How does a small protein grip a surface where oily and charged side chains lie side by side? That is the problem posed by this site on holo-[acyl-carrier-protein] synthase from Cyberlindnera fabianii. Its largely helical face mixes aromatic rings with arginines, lysines and a few glutamates, and covering any charged group means making up for the water it loses.

The target sequence: MTVLGIGCDVLKISRIASLVTKHGLGSPFLTRFGHRVLHKSELPTYQQLQDSKDLDGVVRHLSGSWALKEAVYKTLDDSVQEKFRFNEWARGSTSRGRPTILSEIYQQHHPNEEFLASISHDGGILMATVVRQLKKT

The starting design, a 92-residue minibinder: MFYEELLEALENDDYEKAAELIAERLGLEKPEKVNPRALANYLFFGSDELGKYASSPEAKEALEELREVQINSTPKEQIEAVKEFLKRIKSN

Predicted starting complex, target first:
Amino acid sequence: MTVLGIGCDVLKISRIASLVTKHGLGSPFLTRFGHRVLHKSELPTYQQLQDSKDLDGVVRHLSGSWALKEAVYKTLDDSVQEKFRFNEWARGSTSRGRPTILSEIYQQHHPNEEFLASISHDGGILMATVVRQLKKT
Amino acid sequence: MFYEELLEALENDDYEKAAELIAERLGLEKPEKVNPRALANYLFFGSDELGKYASSPEAKEALEELREVQINSTPKEQIEAVKEFLKRIKSN
């Protein structure tokens, strides 16, 4: 087993909530925000939450993806960090609801690596932790 | 003016000042440390405030170009794109 990097990020959910409420659900700003932060695979959920007017859901979807991708960034080597874009990394979940994170482009160039992820929140604070490690043979 | 102070901070590579200007304008807490990624995020958060200064047809075109860059750019590319946008509205 070889851990290649560890990253974590802590954010105040209220910061994202303020941006969402300032511009309003369905606004052009939230469309650009989603496209910047979310991988294309995360956009259907984002749109569904907005269509159902689930403000807390929109805020949590953005906050979780943001923090997780910041944590991923901190696990990466400097040369990869220089080219980092949030929306190239896809947040997902396993069938049991555990978070996943992966870039198809990164995986093509690093097929022997994997990312382990965890997200937790309490008291308006969200924390994401990511471990970059070698796959077991 | 707000955009002139922001441009000056960006040209001087004063990322903490640039992020502070945006955060104060938007009523947000600024981050404790400001690297290019954090600054690019604040510049994105403030994009509608910056758009208020784009009144001519040429400035509005520059704003649309900026907004497209802000979606897929690296942090350094976004910072440079904002600097170019601000220079264009300053000169027009």
């Amino acid at each position: 087993m070889t851990v290649l990097g560890i990253g974590c990020d802590v954010l105040k959910i209220s910061r994202i909530a303020s941006l969402v409420t300032k511009h309003g659900l369905g606004s052009p700003f939230l469309t650009r925000f989603g496209h910047r932060v979310l991988h294309k695979s995360e956009l259907p959920t984002y749109q569904q939450l907005q269509d159902s007017k689930d403000l807390d859901g929109v805020v949590r979807h953005l906050s979780g993806s943001w923090a997780l991708k910041e944590a991923v960034y901190k696990t990466l080597d400097d040369s990869v960090q220089e080219k980092f874009r949030f929306n190239e990394w896809a947040r997902g979940s396993t069938s049991r609801g555990r978070p996943t994170i992966l870039s198809e482009i990164y995986q093509q160039h690093h097929p022997n690596e994997e990312f382990l992820a965890s997200i937790s929140h309490d008291g308006g604070i969200l924390m994401a932790t990511v471990v970059r490690q070698l796959k077991k043979t | 003016m707000f955009y002139e102070e922001l441009l000056e901070a960006l040209e001087n590579d004063d990322y903490e000042k640039a992020a502070e200007l945006i955060a104060e304008r938007l009523g947000l807490e600024k981050p404790e440390k400001v690297n290019p990624r954090a600054l690019a995020n604040y510049l994105f958060f403030g994009s509608d405030e910056l758009g208020k200064y784009a009144s001519s047809p040429e400035a509005k075109e520059a704003l649309e170009e900026l907004r497209e860059v802000q979606i897929n750019s690296t942090p350094k590319e976004q910072i440079e794109a904002v600097k170019e946008f601000l220079k264009r509205i300053k000169s027009n």

Every structure here, and every verdict on binding drawn from it, is computed rather than measured.

The binder meets the target mainly through helix 3 (R37, N41, F44, F45, D48) and helix 4 (R67, Q70, I71, N72). Mutations are always in the binder. Each design is made from, and compared with, the best one so far, which we call the reference.

## Design 1: F44I and R67Y

Problem: How is predicted binding affected by F44I together with R67Y?

Solution: Negatively, and by a lot. On helix 3, the binder's F44 lies against target F29, R32, F33 and R36, whereas isoleucine reaches only the last two. On helix 4, tyrosine rests on target R32, as the arginine does. Elsewhere, binder R37 loses contacts with target E70, Y73 and F86, while binder S73 gains hydrogen bonds to target R36. This pair alone cannot tell us which mutation is responsible. The starting design remains the reference.

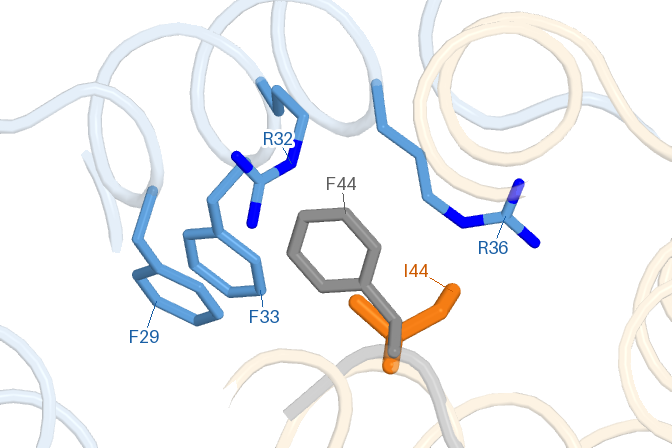
F44I is shown with the old side chain in gray, the new one in orange, and target F29, R32, F33 and R36 in blue. Each close-up shows one of several predicted models, with close polar atoms joined by dashes; the text goes by what most predictions agree on, which may be fewer bonds.

## Design 2: R67Y

Problem: Does R67Y alone turn this into a better or a worse binder?

Solution: A far better binder, by prediction. Arginine at position 67 holds a positive charge close to target R32. Tyrosine keeps the contact without the charge, and binder S47 gains a hydrogen bond to the same arginine. Plausibly, repulsion gives way to the attraction between an aromatic ring and a cation. R67Y is carried forward in the new reference. Since design 1 differs from this one only by F44I, we can now assign its loss to the isoleucine.

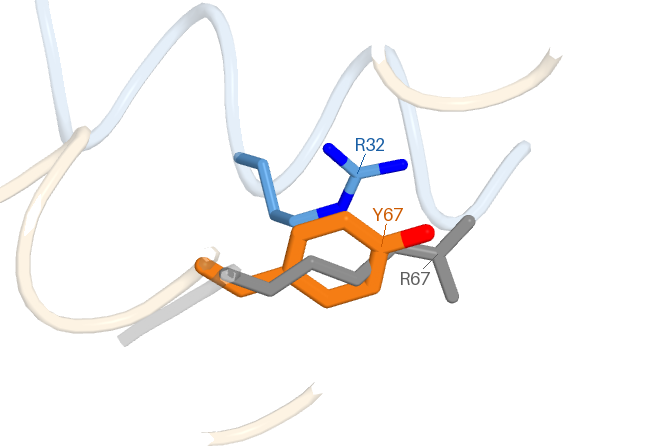
R67Y is shown beside target R32.

## Design 3: F44W and Y67Q

Problem: Is the variant with F44W and Y67Q predicted to be the better binder here?

Solution: No, it is predicted to be far worse. Tryptophan, though larger than phenylalanine, loses touch with target F29. Glutamine still lies against target R32 but offers it no ring, and the hydrogen bond from binder S47 disappears. Either a poor fit at 44 or the missing ring at 67 could account for the drop.

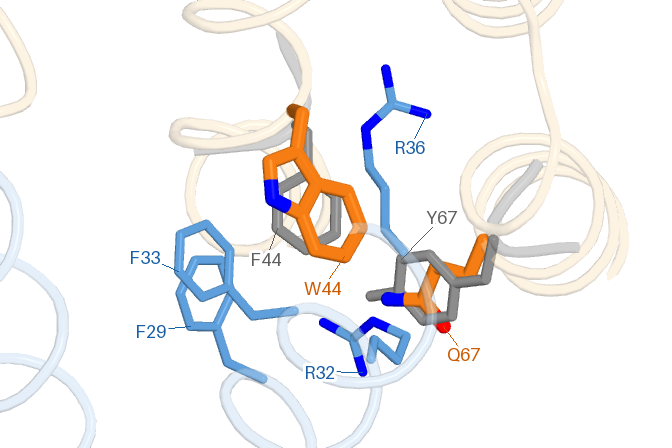
F44W and Y67Q are shown with target F29, R32, F33 and R36.

## Design 4: N41K and E49Y

Problem: Would the variant with N41K and E49Y bind better or worse than the reference?

Solution: Far worse, as modelled. Binder N41, on helix 3, hydrogen-bonds to target R36 and leans on target W66. Lysine keeps only the W66 contact and brings a positive charge into an arginine's neighborhood. Further along the helix, binder E49 only grazes target K22, and tyrosine finds no lasting partner. That makes the lysine the likelier cause, though the pair does not isolate it.

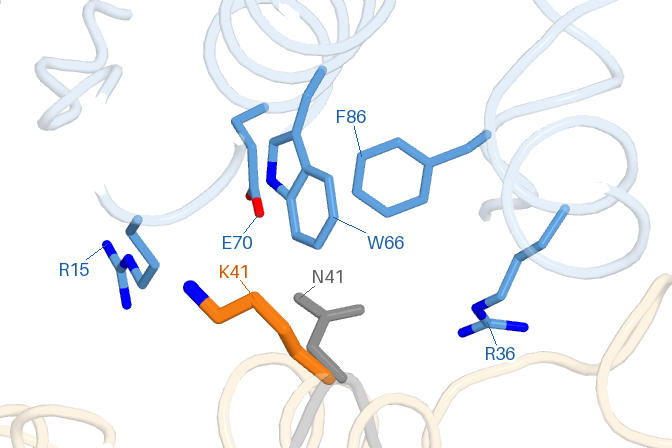
N41K is shown among target R15, R36, W66, E70 and F86.

## Design 5: S73D

Problem: Is this binder improved by S73D?

Solution: It appears not; predicted binding hardly changes. Position 73 sits in the loop after helix 4, just brushing target R85. We might expect aspartate to pair with that arginine, but its contact is as faint as the serine's. Placing opposite charges nearby does not guarantee a salt bridge.

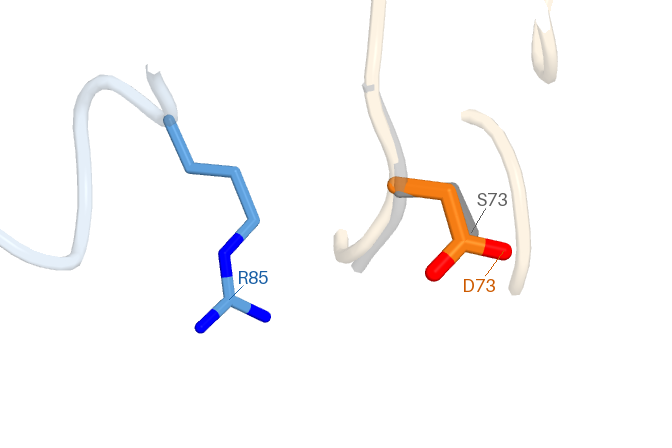
S73D is shown near target R85.

## Design 6: E29Q and F44L

Problem: How is predicted binding affected by E29Q with F44L?

Solution: Very negatively. In the reference, the binder's loop residue E29 forms a salt bridge with target K12, and F44 nestles among target F29, R32, F33 and R36. The mutations remove both the charge and the ring. The resulting complex cannot be modelled reliably, so we have no new contacts to tell us which loss matters more.

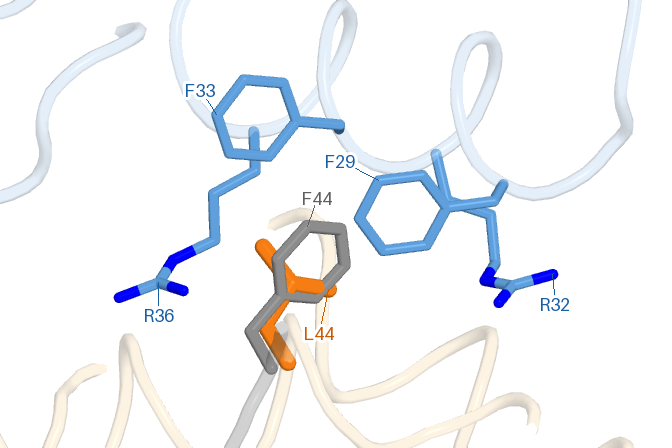
F44L is shown with target F29, R32, F33 and R36.

## Design 7: K76R

Problem: Would you say K76R makes a better or a worse binder?

Solution: Neither; the prediction stays comparable. On helix 5, lysine scarcely reaches target E82, while arginine forms a salt bridge with it. Such a pair at the edge of an interface may do little more than repay the cost of displacing water. The reference keeps its lysine.

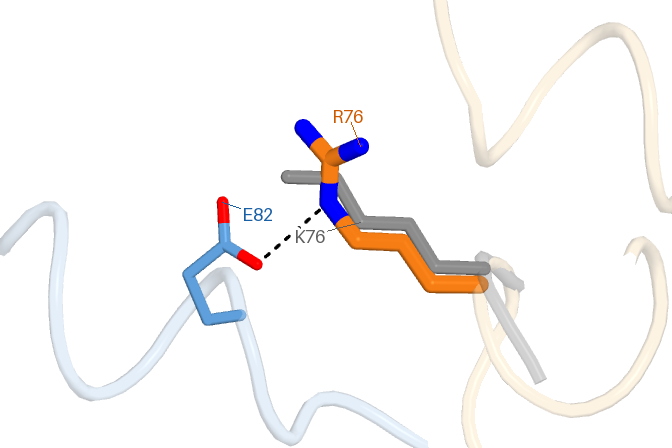
K76R is shown beside target E82.

## Design 8: A40Q and N41I

Problem: Is the variant with A40Q and N41I predicted to be the better binder?

Solution: No, it is predicted to be much worse. Both positions lie on helix 3. Alanine 40 hydrogen-bonds to target R36 through its backbone, and glutamine also bonds to that arginine. Isoleucine 41 still touches target W66, but its hydrocarbon side chain cannot replace asparagine's bond to R36. Binder Q78 also lets go of R36, and binder F45 of W66. New polar contacts from binder N72, S73 and E77 apparently do not compensate.

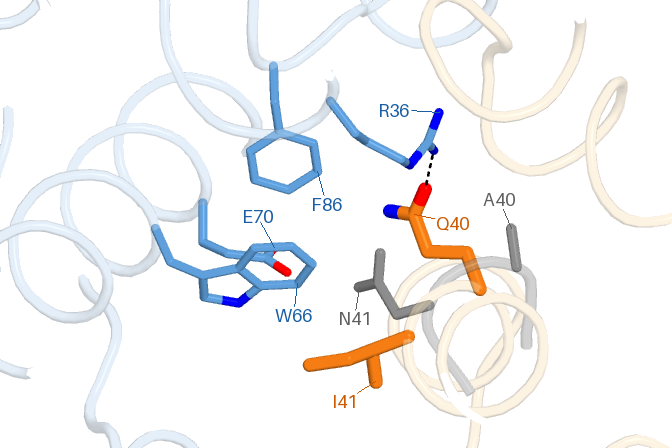
N41I and A40Q are shown with target R36, W66, E70 and F86.

## Design 9: Y67H

Problem: Would the Y67H variant bind the target better or worse than the reference?

Solution: Worse, by prediction. Histidine rests on target R32 as tyrosine does, but the surrounding hydrogen bonds shift: binder N41 and Q78 lose theirs to target R36, while binder S73 and N72 gain bonds to target R36 and N87, respectively. Histidine is usually neutral, so avoiding positive charge seems to be only part of tyrosine's advantage. Its larger, more electron-rich ring probably suits the arginine better.

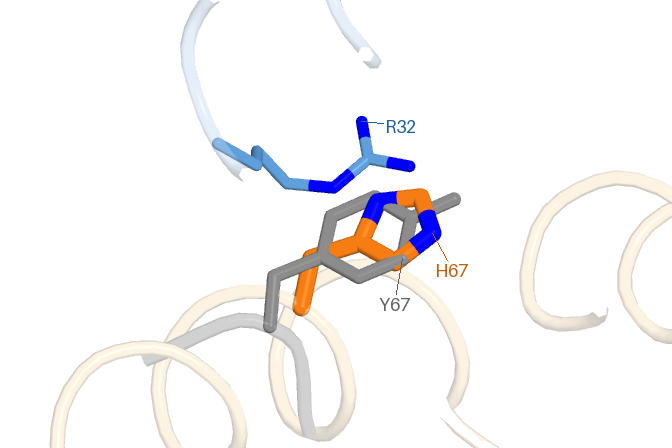
Y67H is shown against target R32.

## Design 10: G46V

Problem: Is this binder improved by G46V?

Solution: Apparently not; computed binding stays about the same. Although position 46 belongs to helix 3, neither glycine nor valine makes a persistent contact with the target, so the added bulk seems to go unused. A salt bridge appears between binder E49 and target K22, without evident benefit.

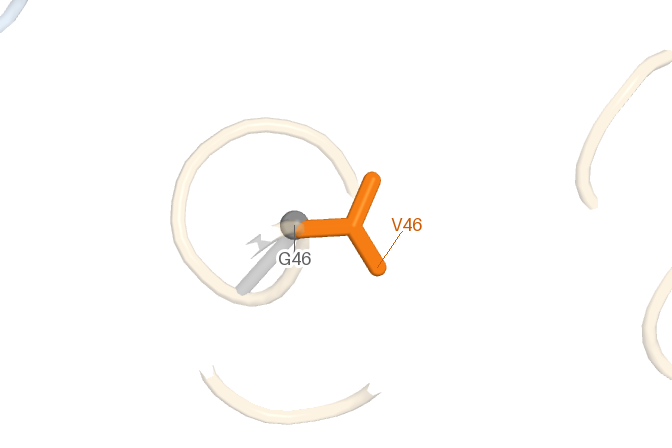
G46V is shown, with no target residue close enough to draw.

## Design 11: A40R

Problem: How is predicted binding affected by A40R?

Solution: Negatively, and strongly so. The small alanine on helix 3 offers target R36 a backbone hydrogen bond. Arginine instead lies against R36, positive charge beside positive charge. Binder Q70 loses its own backbone bond to R36, and binder I71 comes away from target R32. Repulsion and crowding are both reasonable explanations.

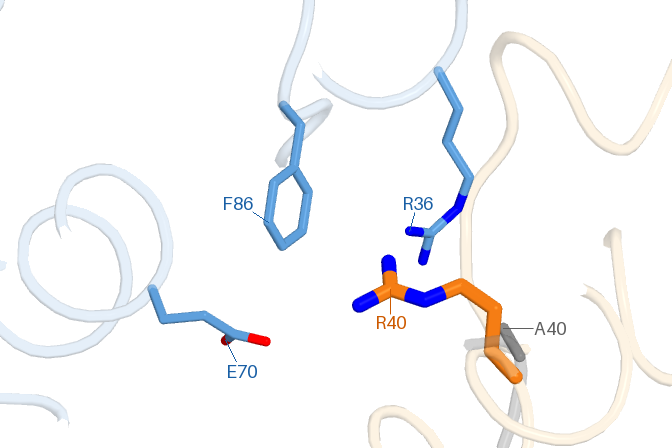
A40R is shown with target R36, E70 and F86.

## Design 12: F44V and S73Y

Problem: Do F44V and S73Y turn this into a better or a worse binder?

Solution: A far worse one, in the prediction. Valine is much smaller than the ring that spans target F29, R32, F33 and R36, while tyrosine adds bulk to a loop that only skims target R85. No dependable binding arrangement emerges, so new contacts cannot be read. F44I gives us reason to suspect the valine, but the tyrosine may contribute.

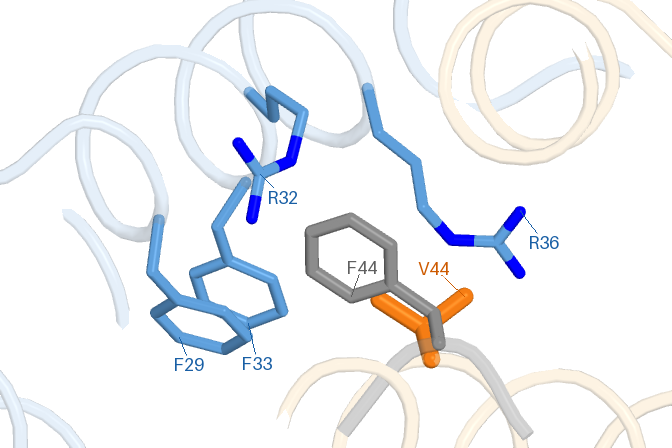
F44V is shown among target F29, R32, F33 and R36.

## Design 13: F45V

Problem: Is the F45V variant predicted to be the better binder here?

Solution: No, it is predicted to be far worse. From helix 3, binder F45 reaches a hydrophobic cluster of target L19, F33 and W66. Valine reaches only L19. Binder N41 and Q78 also lose their hydrogen bonds to target R36, although others form elsewhere. Being oily is evidently not enough here: the side chain probably needs the ring's reach, and valine's branching is also less suited to a helix.

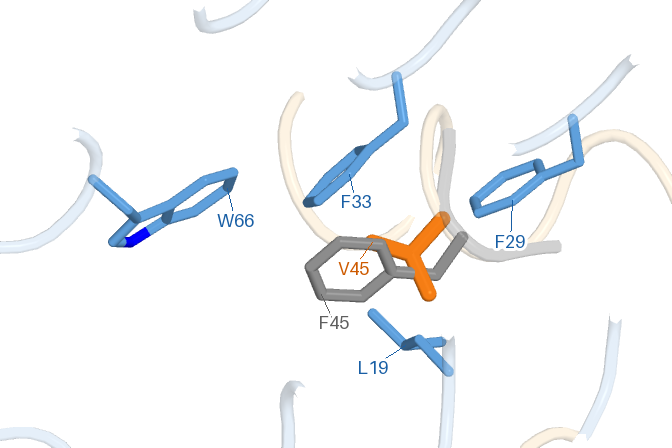
F45V is shown with target L19, F29, F33 and W66.

## Design 14: L28F

Problem: Would the L28F variant bind better or worse than the reference?

Solution: Neither; it is expected to bind about equally. This loop leucine grazes target S18 and L19. Phenylalanine settles against target R15 and L19, and binder E49 gains a salt bridge to target K22. The added contacts do not explain the flat result. The reference still carries only R67Y.

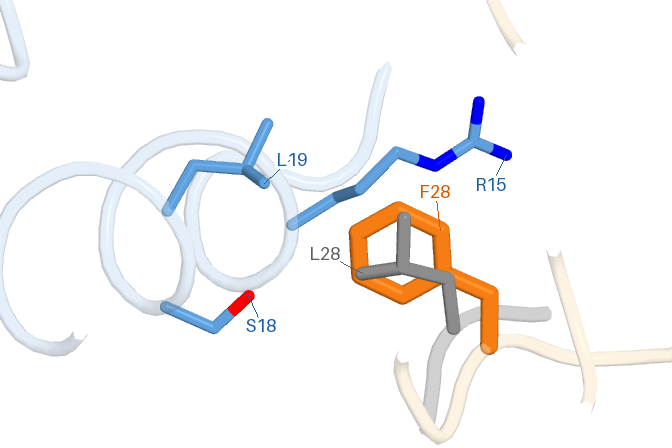
L28F is shown near target R15, S18 and L19.

## Design 15: T74D and K76E

Problem: Is this binder improved by T74D with K76E?

Solution: It appears not; the prediction is much the same. In the loop, threonine 74 lightly touches target E82 and K83, and aspartate adds only a faint contact with target R85. On helix 5, glutamate 76 gives up lysine's marginal contact with E82. Binder R37 also loses its hydrogen bond to target Y73, which suggests that this bond is dispensable. The reference is unchanged.

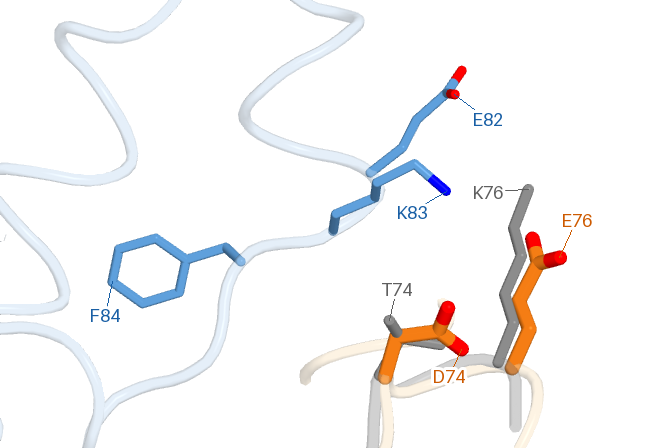
T74D and K76E are shown with target E82, K83 and F84.

## Design 16: R37H and K76E

Problem: How is predicted binding affected by R37H with K76E?

Solution: Positively. Near the start of helix 3, arginine 37 forms a salt bridge with target E70 and both touches and hydrogen-bonds to target Y73. Histidine hydrogen-bonds to E70 and tucks against target E70, Y73, F84 and F86, while binder N35 picks up a bond to Y73. A compact polar ring plausibly fits this aromatic corner better.

Glutamate 76 has no stable target contact and brings no gain in design 15, so histidine is the likelier source, although neither mutation is tested alone. Both join R67Y in the new reference.

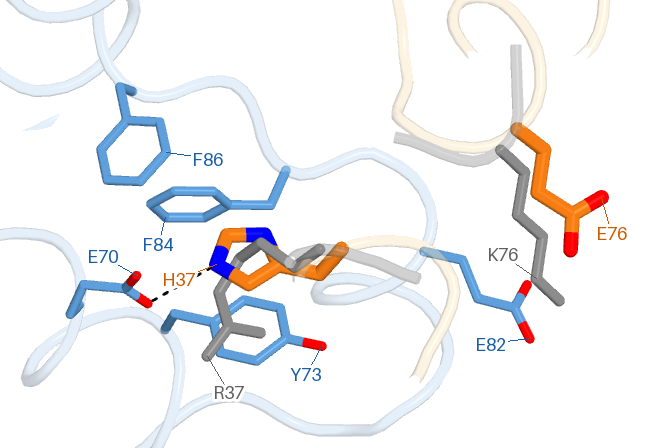
R37H and K76E are shown with target E70, Y73, E82, F84 and F86.

## Design 17: E5K and P36A

Problem: Would you judge that E5K and P36A make a better or a worse binder?

Solution: Neither; modelled binding stays comparable. Position 5 lies on helix 1 and position 36 at the start of helix 3. Neither holds a contact with the target before or after, which probably explains why reversing a charge and removing a proline matter so little. Neither mutation is kept.

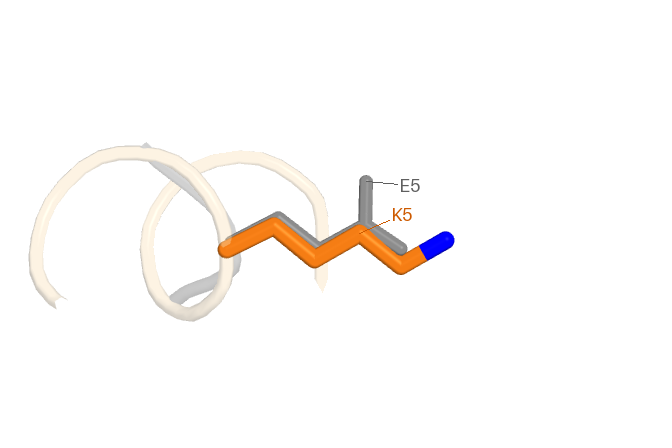
E5K is shown, with no target residue within drawing range.

## Design 18: E49D and Q70L

Problem: Is the variant with E49D and Q70L predicted to be the better binder?

Solution: No, it is predicted to be comparable. On helix 3, aspartate 49 turns a glancing contact with target K22 into a salt bridge, but binder S47 and D48 lose hydrogen bonds to target R32 and H23, respectively. These changes may cancel. On helix 4, position 70 bonds to target R36 through its backbone, which leucine does just as glutamine does. The reference stands.

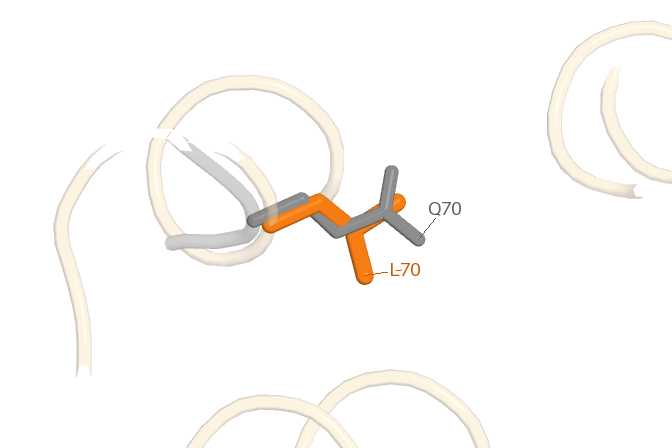
Q70L is shown, with no target residue near enough to draw.

## What the predictions favor

The best design overall is design 16, which carries R37H, R67Y and K76E and is predicted to bind far better than the start, with a confidently modelled interface.

Its sequence: MFYEELLEALENDDYEKAAELIAERLGLEKPEKVNPHALANYLFFGSDELGKYASSPEAKEALEELYEVQINSTPEEQIEAVKEFLKRIKSN

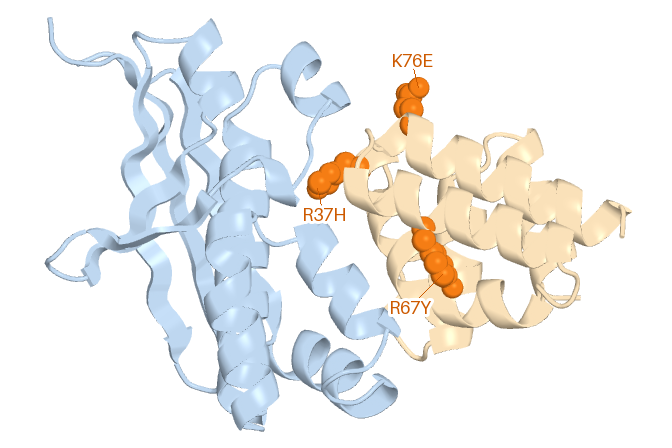
The whole final complex is shown with the target in pale blue, the binder in pale orange, and the side chains that differ from the start as orange spheres.

The predictions favor two phenylalanines at the center of the binder's interface: F44 against target F29, R32, F33 and R36, and F45 against target L19, F33 and W66. They prefer tyrosine at 67, facing target R32, to either arginine or histidine. With less certainty, they favor histidine at 37, where one side chain can bond to target E70 and meet the neighboring rings.

Polar contacts surround this core. Target R36 takes hydrogen bonds from binder N41, Q78 and the backbone at 70, and both designs that replace N41 fare badly, though each has a second mutation. Binder D48 and E29 supply negative charges for target R32 and K12, respectively, but neither is tested alone.

What should we avoid? The predictions disfavor smaller aliphatic side chains at 44 or 45, and give no support to tryptophan at 44. They also disfavor arginine at 40 or 67, next to the target's own arginines, while extra contacts at the rim make little difference. As modelled, this target wants well-fitted rings on its hydrophobic patch and neutral or acidic partners for its arginines.